The target is a DUF4783 domain-containing protein from Bacteroidota: MKLTISILYFFFSLFFGSADIPEEIVTALKQGKSTELVKYFGEKVSVKISNQEDVLSKSQAEANIKYFFEKHAVKAFSSSHISSMNNSAQYITGSLETANGKFRVSILIRNNLISQFRIEDDNE

The starting design is a 66-residue helical minibinder: LEEEIRRLERLEPKVSPEKRDEARFGIMLGLELRRDLEENGPEARESPEWQERMRAVRRIIHIVQN

Co-folded model of the target and the binder:
């Protein structure tokens, strides 16, 4: 019993390695993988794509973003700004280059989970 | 709160590109504050986290106007 506790603690430490949530989200955007993004969605997420904005469940948000990635194959993502506010909120914004258009992505992270996910046309 | 969101929305397309990301951040914080009020009622304004975020919105307005 005591030996198993020590092994579990050691294994947990290896498994629980430090993750930079904004960096993980940026990586998922570069890959165009909604399944990786959904890991960071809160129970309800405000999702805006083009002119359509709604508060969605985690699964609905993933489905909408998956559909977007299916229509717009991701080629690159360049984060232009990452900031935080006293651990109350973190903000990621950047340019998403796709096969058929360039978009601006803005993400608000609250309590280590995405609470807002916005994709807008990049008219630059 | 609604006045602050409206002000940022009007400012965002007009400010310099360097300030535009900050204005967008302010808008998203404002929308989060509104969502907290809608989900939790007016008592959400009493939470220190809500008040800190509200102060950040006001700070951002000051920054992007100047």
């Amino acid at each position: 019993m005591k030996l198993t506790i020590s092994i579990l603690y050691f294994f947990f430490s290896l498994f629980f390695g430090s993750a930079d949530i904004p960096e993980e989200i940026v990586t998922a955007l570069k890959q165009g993988k909604s399944t990786e993004l959904v890991k960071y969605f809160g129970e309800k997420v405000s999702v805006k794509i083009s002119n359509q904005e709604d508060v969605l469940s985690k699964s609905q948000a993933e489905a909408n973003i998956k559909y977007f990635f299916e229509k717009h194959a991701v080629k690159a993502f360049s984060s232009s700004h990452i900031s935080s506010m006293n651990n109350s909120a973190q903000y990621i914004t950047g340019s998403l280059e796709t096969a058929n258009g360039k978009f601006r992505v803005s993400i608000l992270i609250r309590n280590n989970l995405i609470s807002q996910f916005r994709i807008e046309d990049d008219n630059e | 709160l609604e006045e602050e969101i409206r002000r940022l929305e009007r400012l965002e397309p007009k400010v310099s590109p360097e300030k535009r990301d900050e204005a967008r951040f302010g808008i998203m914080l404002g929308l989060e504050l509104r969502r907290d009020l809608e989900e939790n009622g007016p008592e959400a304004r009493e939470s220190p986290e809500w008040q800190e975020r509200m102060r950040a919105v006001r700070r951002i307005i000051h920054i992007v106007q100047n």

The site is a stretch of the target's β-sheet and its neighboring loops, where hydrophobic Met85, Tyr91 and Leu108 lie among positively charged Arg104, Arg110 and Arg118. The binder meets it with helices 2 and 4. All structures and binding effects here are computed, and none is an experimental measurement. Each mutant is compared with the parent sequence, the best design up to that point.

What happens with arginine in place of Glu22 and serine in place of Glu49? Predicted binding is about the same, so neither is kept. Position 22 only grazes the target, while position 49 trades its salt bridge with target Arg110 for a hydrogen bond.

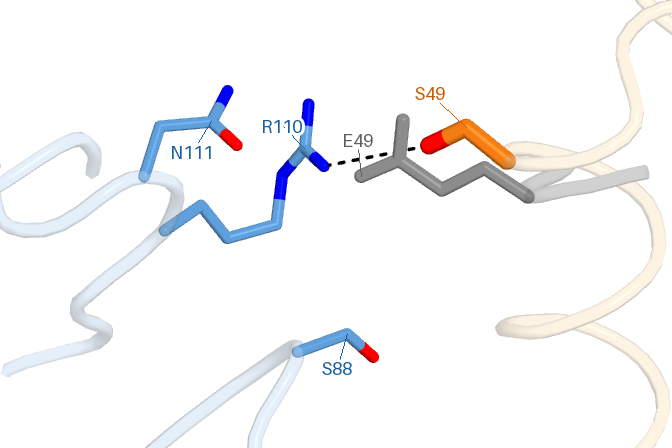
Serine (orange) in place of Glu49 (gray), with target Ser88, Arg110 and Asn111 (blue). Throughout, dashed lines are the polar contacts of just the one model drawn; the text follows the consensus of the predictions, so the two can differ.

How about tyrosine in place of Phe25 and serine in place of Glu32, both on helix 2? This is a predicted gain, and the mutant becomes the parent sequence. Tyr25 stays against target Tyr91, while Ser32 gives up a salt bridge to target Arg110 and hydrogen bonds to Ser115 and Gln116. Binder Arg24 picks up a salt bridge with target Glu120, but the contacts do not readily explain the gain.

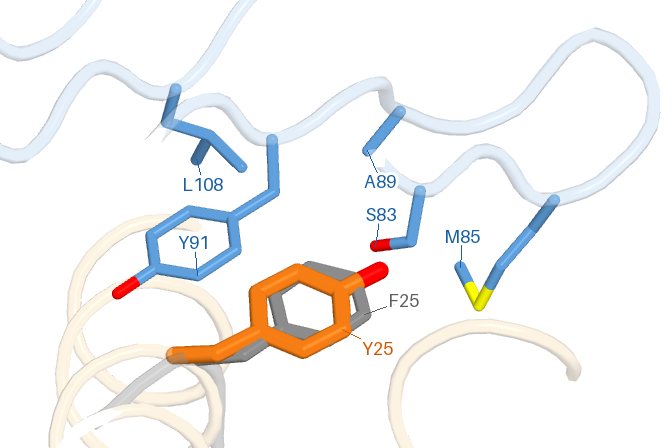
Tyrosine in place of Phe25, with target Tyr91 and Leu108.

What comes of glutamine in place of Met28, isoleucine in place of Ser32 and tyrosine in place of Arg35? A large predicted loss follows, with no reliable binding pose. Met28 normally lies across target Ser106, Ile107, Leu108, Gln116 and Arg118, a patch that polar glutamine may suit poorly.

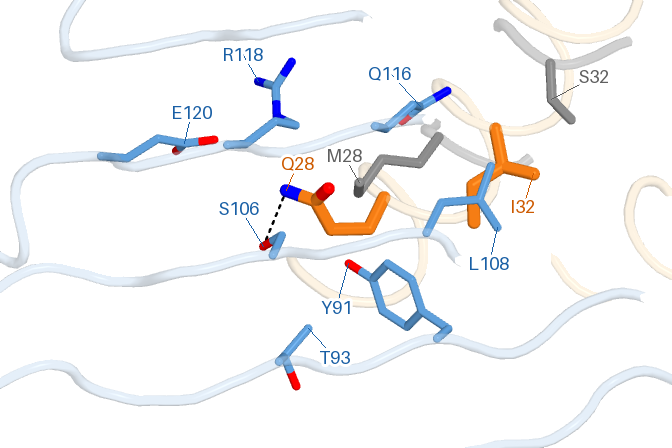
Glutamine and isoleucine in place of Met28 and Ser32, with target Leu108 and Gln116.

And proline in place of Asp21 with methionine in place of Arg24? The pair gives a predicted loss. The binder shifts to a different pose, losing the salt bridges to target Arg104 and Glu120, and Met24 settles against target Tyr67 and His72.

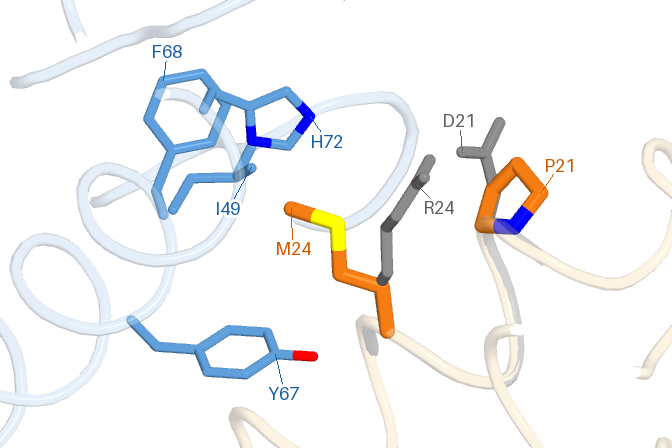
Proline and methionine in place of Asp21 and Arg24, with the parent overlaid on the mutant's pose near target Tyr67 and His72.

What about phenylalanine in place of Tyr25, glutamate in place of Asp36 and leucine in place of Glu39? The predicted loss is large. Phe25 packs against the target, Glu36 still pairs with target Arg110, and Leu39 makes no lasting contact. Binder Glu49 loses its bridge to that arginine, though this hardly explains so large a drop.

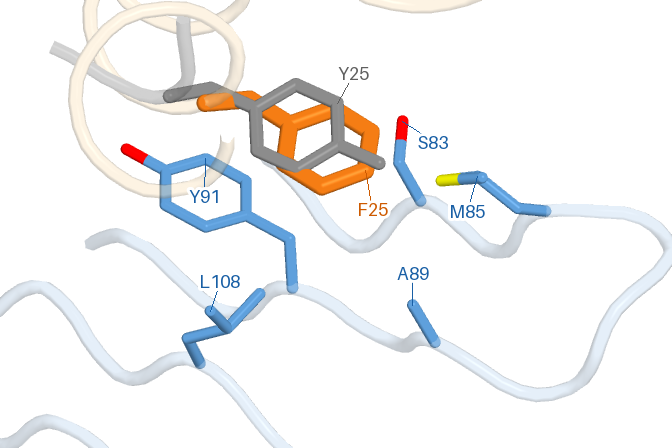
Phenylalanine in place of Tyr25, with target Met85, Tyr91 and Leu108.

How does methionine in place of Arg24 fare alongside isoleucine in place of Arg53? They bring a predicted gain, and both join the parent sequence. The old arginines sat near target Arg104 and Arg110. Now Met24 rests on target Arg118, and Ile53, on helix 4, touches target Met85, Ser88 and Arg110. Replacing charge repulsion with nonpolar packing probably helps.

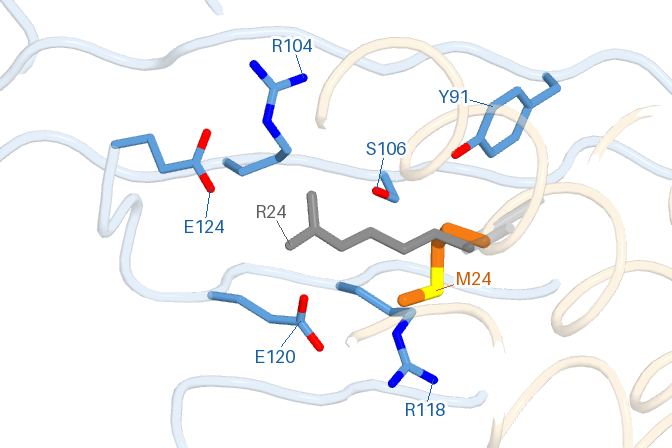
Methionine in place of Arg24, with target Arg104, Arg118 and Glu120.

What do phenylalanine in place of Leu31 and aspartate in place of Glu49 do? The prediction hardly moves, and the parent sequence stays. Position 31 only skims the target. The shorter Asp49 loses the salt bridge to target Arg110, suggesting that this bridge is dispensable.

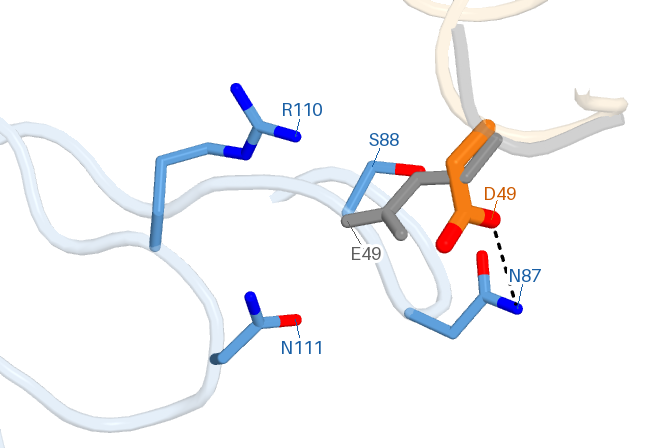
Aspartate in place of Glu49, with target Ser88 and Arg110.

What follows from proline in place of Asp36 and lysine in place of Glu49? This mutant shows a large predicted loss and cannot be placed with confidence. Both acidic partners of target Arg110 are gone. Lysine may also repel that arginine, and proline may distort helix 2.

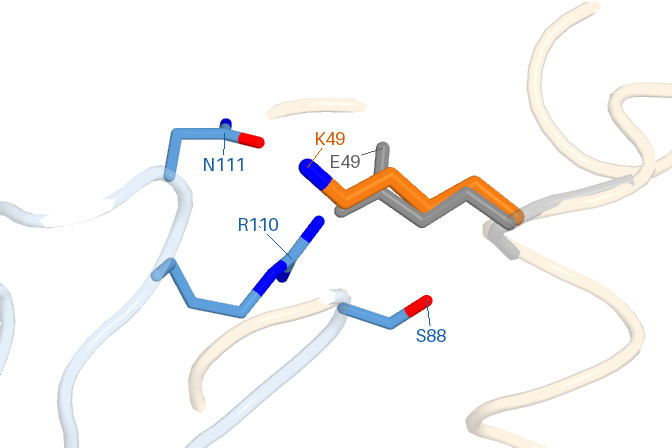
Lysine in place of Glu49, overlaid on the parent's pose, with target Arg110.

How about arginine in place of Met24, methionine in place of Tyr25 and alanine in place of Met28? The result is a predicted loss. Arg24 again brings positive charge near target Arg104, while Met25 still covers Tyr91. Ala28 keeps the backbone hydrogen bond to target Gln116 but lacks methionine's broad packing, a likely cost.

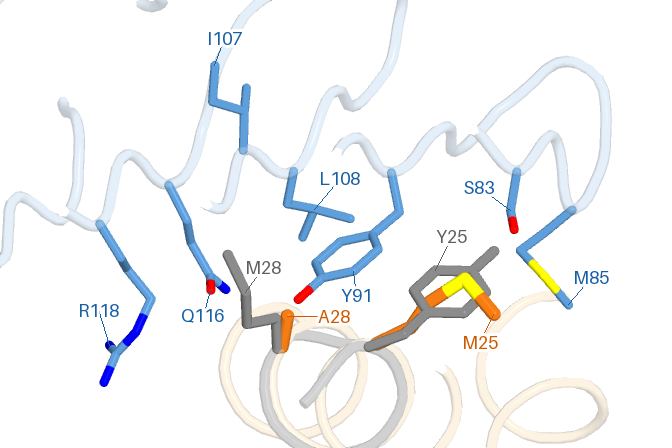
Methionine and alanine in place of Tyr25 and Met28, with target Tyr91, Leu108 and Gln116.

What of asparagine in place of Pro17, methionine in place of Leu29 and asparagine in place of Ser32? Together they cause a large predicted loss, leaving the pose uncertain. In the parent sequence, Pro17 has no steady partner, Leu29 touches target Leu108, and Ser32 hydrogen-bonds to target Arg110. Longer side chains at those last two positions may fit poorly.

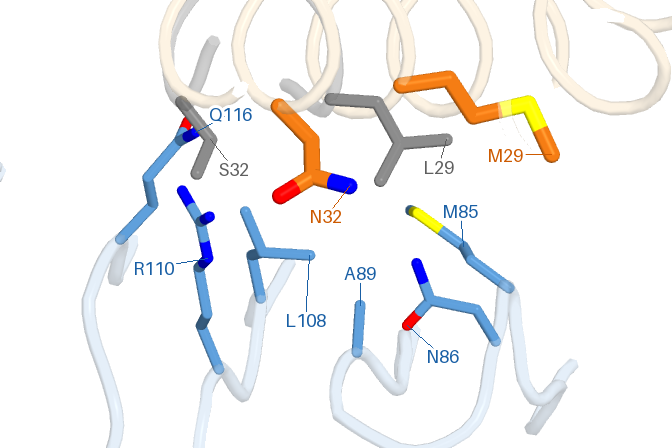
Methionine and asparagine in place of Leu29 and Ser32, with target Leu108 and Arg110.

Where do isoleucine in place of Met28 and histidine in place of Glu49 lead? To a large predicted loss, without a dependable pose. Position 49 has given up its salt bridge harmlessly before, so suspicion falls on branched isoleucine, which lacks methionine's reach, although histidine may contribute.

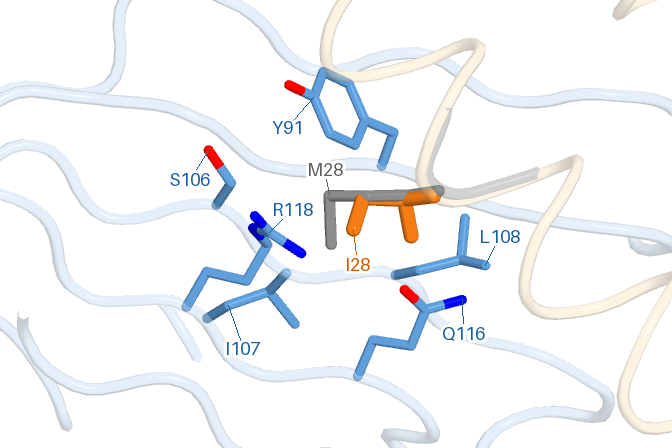
Isoleucine in place of Met28, overlaid on the parent's pose, with target Leu108, Gln116 and Arg118.

What happens with histidine in place of Tyr25 and methionine in place of Ser32? The design takes a large predicted loss. His25 keeps contact with target Tyr91 but lets go of Ser83 and Leu108. Met32 swaps a hydrogen bond for packing against target Leu108 and Arg110, and may crowd binder Leu29, which loses its contact.

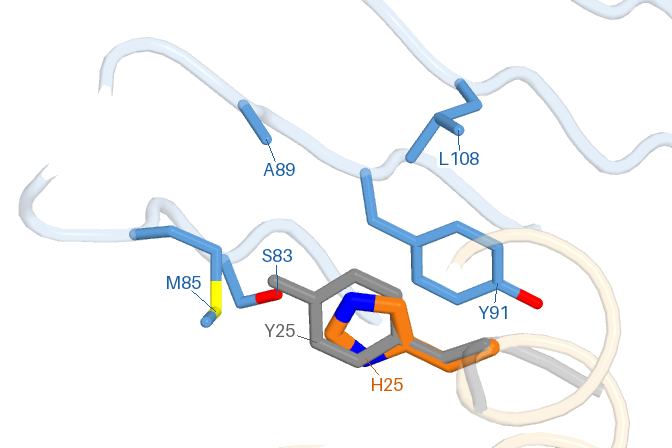
Histidine in place of Tyr25, with target Ser83, Tyr91 and Leu108.

And valine in place of Met24, tyrosine in place of Glu39 and aspartate in place of Ile53? Here too the predicted loss is large. Val24 no longer reaches target Arg118, and Tyr39 only brushes the surface. Asp53 pairs with target Arg110 as binder Glu49 disengages, so packing seems to be sacrificed merely to relocate a salt bridge.

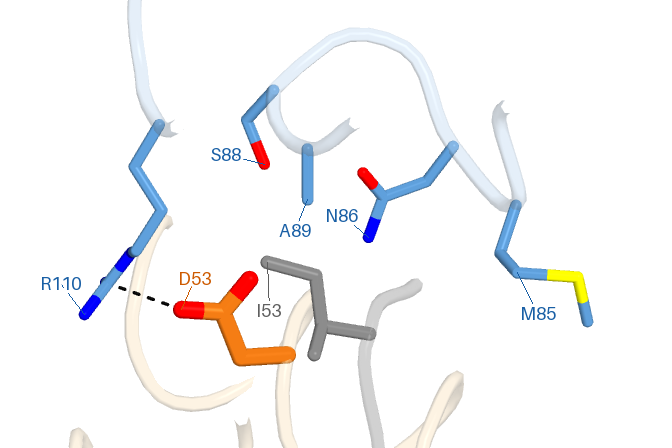
Aspartate in place of Ile53, with target Met85, Ser88 and Arg110.

How do aspartate in place of Ser32 and glutamine in place of Arg35 fare? They yield a predicted loss, even though Asp32 bonds with target Arg110, Ser115 and Gln116. Gln35 drops a hydrogen bond to the backbone of target Lys44, and stripping water from the aspartate may cost more than its bonds repay.

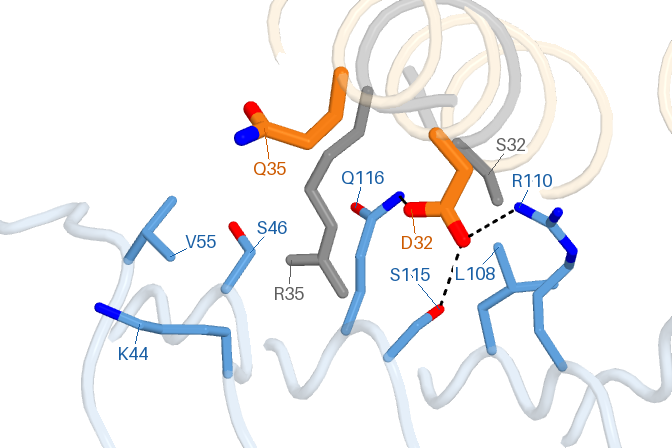
Aspartate and glutamine in place of Ser32 and Arg35, with target Lys44, Arg110 and Gln116.

What about glutamate in place of Asp36 and lysine in place of Ile53? A large predicted loss results, and no convincing pose emerges. Lysine would return positive charge to the neighborhood of target Arg110, and the longer acid may fit less well beside it.

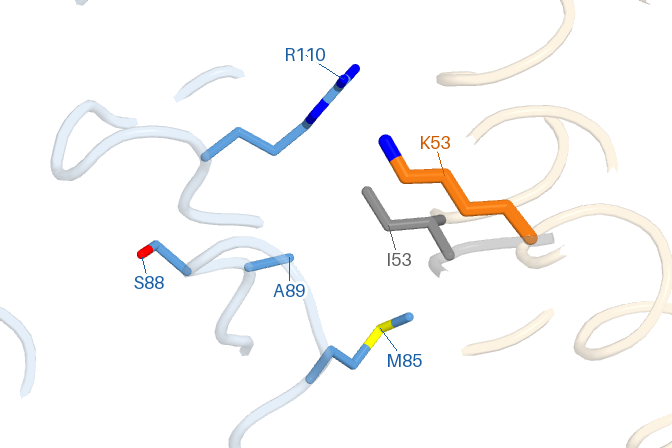
Lysine in place of Ile53, with target Met85 and Arg110.

What comes of glutamine in place of Pro17, phenylalanine in place of Leu29 and asparagine in place of Glu52? The mutant suffers a large predicted loss, its placement unresolved. Phenylalanine may be too bulky against target Leu108, and asparagine may miss Glu52's hydrogen bonds to target Asn86 and Ser88.

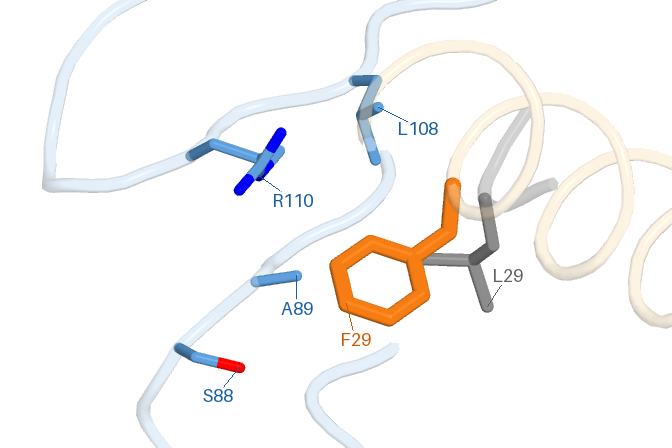
Phenylalanine in place of Leu29, with target Leu108 and Arg110.

What do alanine in place of Asp21 and histidine in place of Leu31 do? Predicted binding holds level, and neither is carried forward. Ala21 keeps a backbone hydrogen bond to target Tyr91 while shedding contacts with Ser80, Thr93 and Arg104, which apparently matter little. His31 remains peripheral.

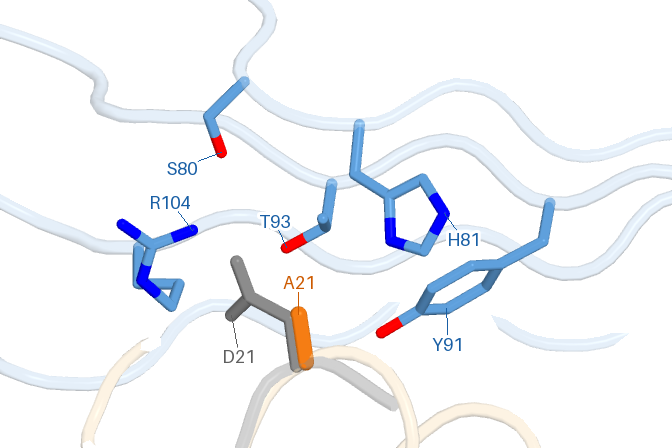
Alanine in place of Asp21, with target Ser80, Tyr91 and Arg104.

How about serine in place of Tyr25 and alanine in place of Leu31? This gives a predicted loss. Ser25 touches target Tyr91 but no longer Ser83 or Leu108, and helix 4 loses packing against target Met85. Since position 31 has tolerated other changes, the missing ring is the likelier cause.

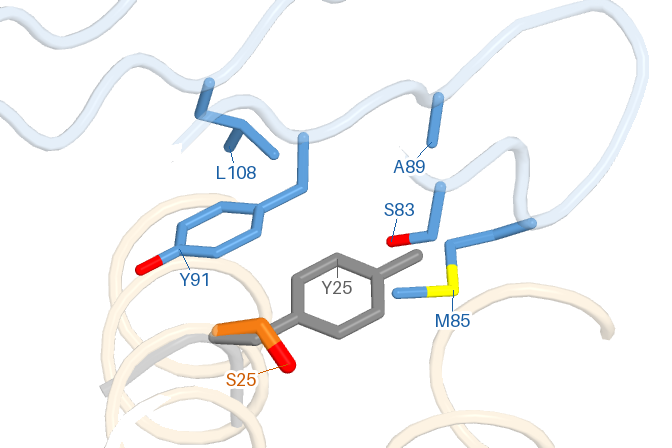
Serine in place of Tyr25, with target Ser83, Tyr91 and Leu108.

What follows from proline in place of Asp21, isoleucine in place of Leu37 and glutamine in place of Arg59? The outcome is a predicted gain, and all three are kept. Pro21 preserves the backbone hydrogen bond to target Tyr91, Ile37 makes no lasting contact, and Gln59 newly meets target Met85. That packing may help, but no change is isolated.

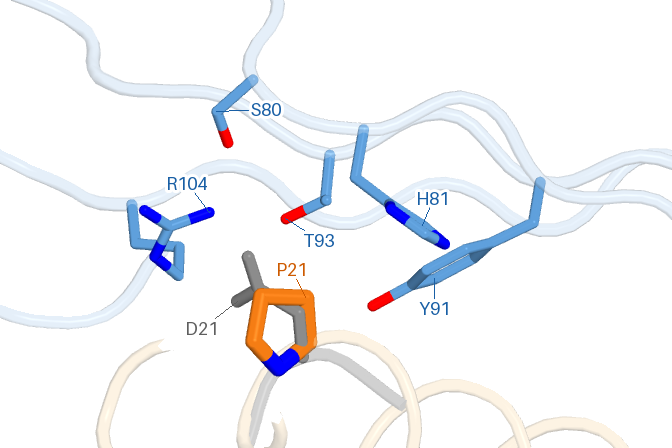
Proline in place of Asp21, with target Tyr91, Thr93 and Arg104.

This last mutant is the best overall, a large predicted gain over the start: LEEEIRRLERLEPKVSPEKRPEAMYGIMLGLSLRRDIEENGPEARESPEWQEIMRAVRQIIHIVQN

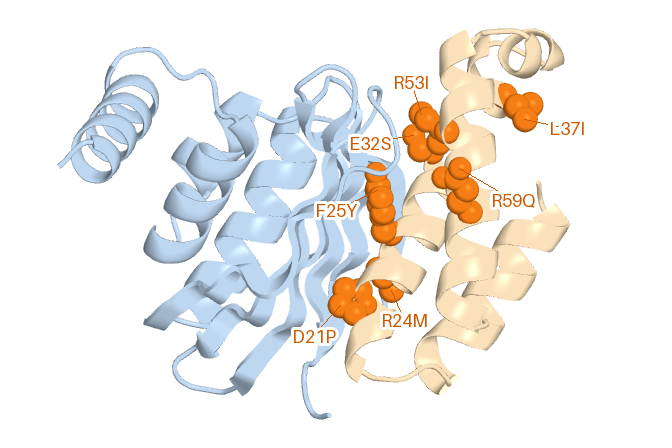
The final complex, with the target pale blue, the binder pale orange and side chains that differ from the start as orange spheres.

The predictions favor a helix 2 that lays uncharged side chains across the target's sheet: long, flexible Met28 over Ser106 to Leu108, Gln116 and Arg118, aromatic Tyr25 on Tyr91 and Leu108, Leu29 on Leu108, and Met24 on Arg118. Around target Arg110, they favor a small serine at binder position 32, aspartate at 36 and nonpolar isoleucine at 53. Helix 4 covers the target's loop, with Glu52 hydrogen-bonding to it and Ala56, Gln59 and Ile60 gathered around target Met85. Binder positions 21 and 31 are more forgiving, and 49 accepts serine or aspartate.

The predictions disfavor positive charge at binder positions 24, 49 and 53, extra bulk at 29 and 32, and replacement of Tyr25 or Met28. These preferences are inferred from changes made in groups, and context matters: Pro21 and Met24 give a predicted loss in an earlier parent sequence, yet both belong to the best design.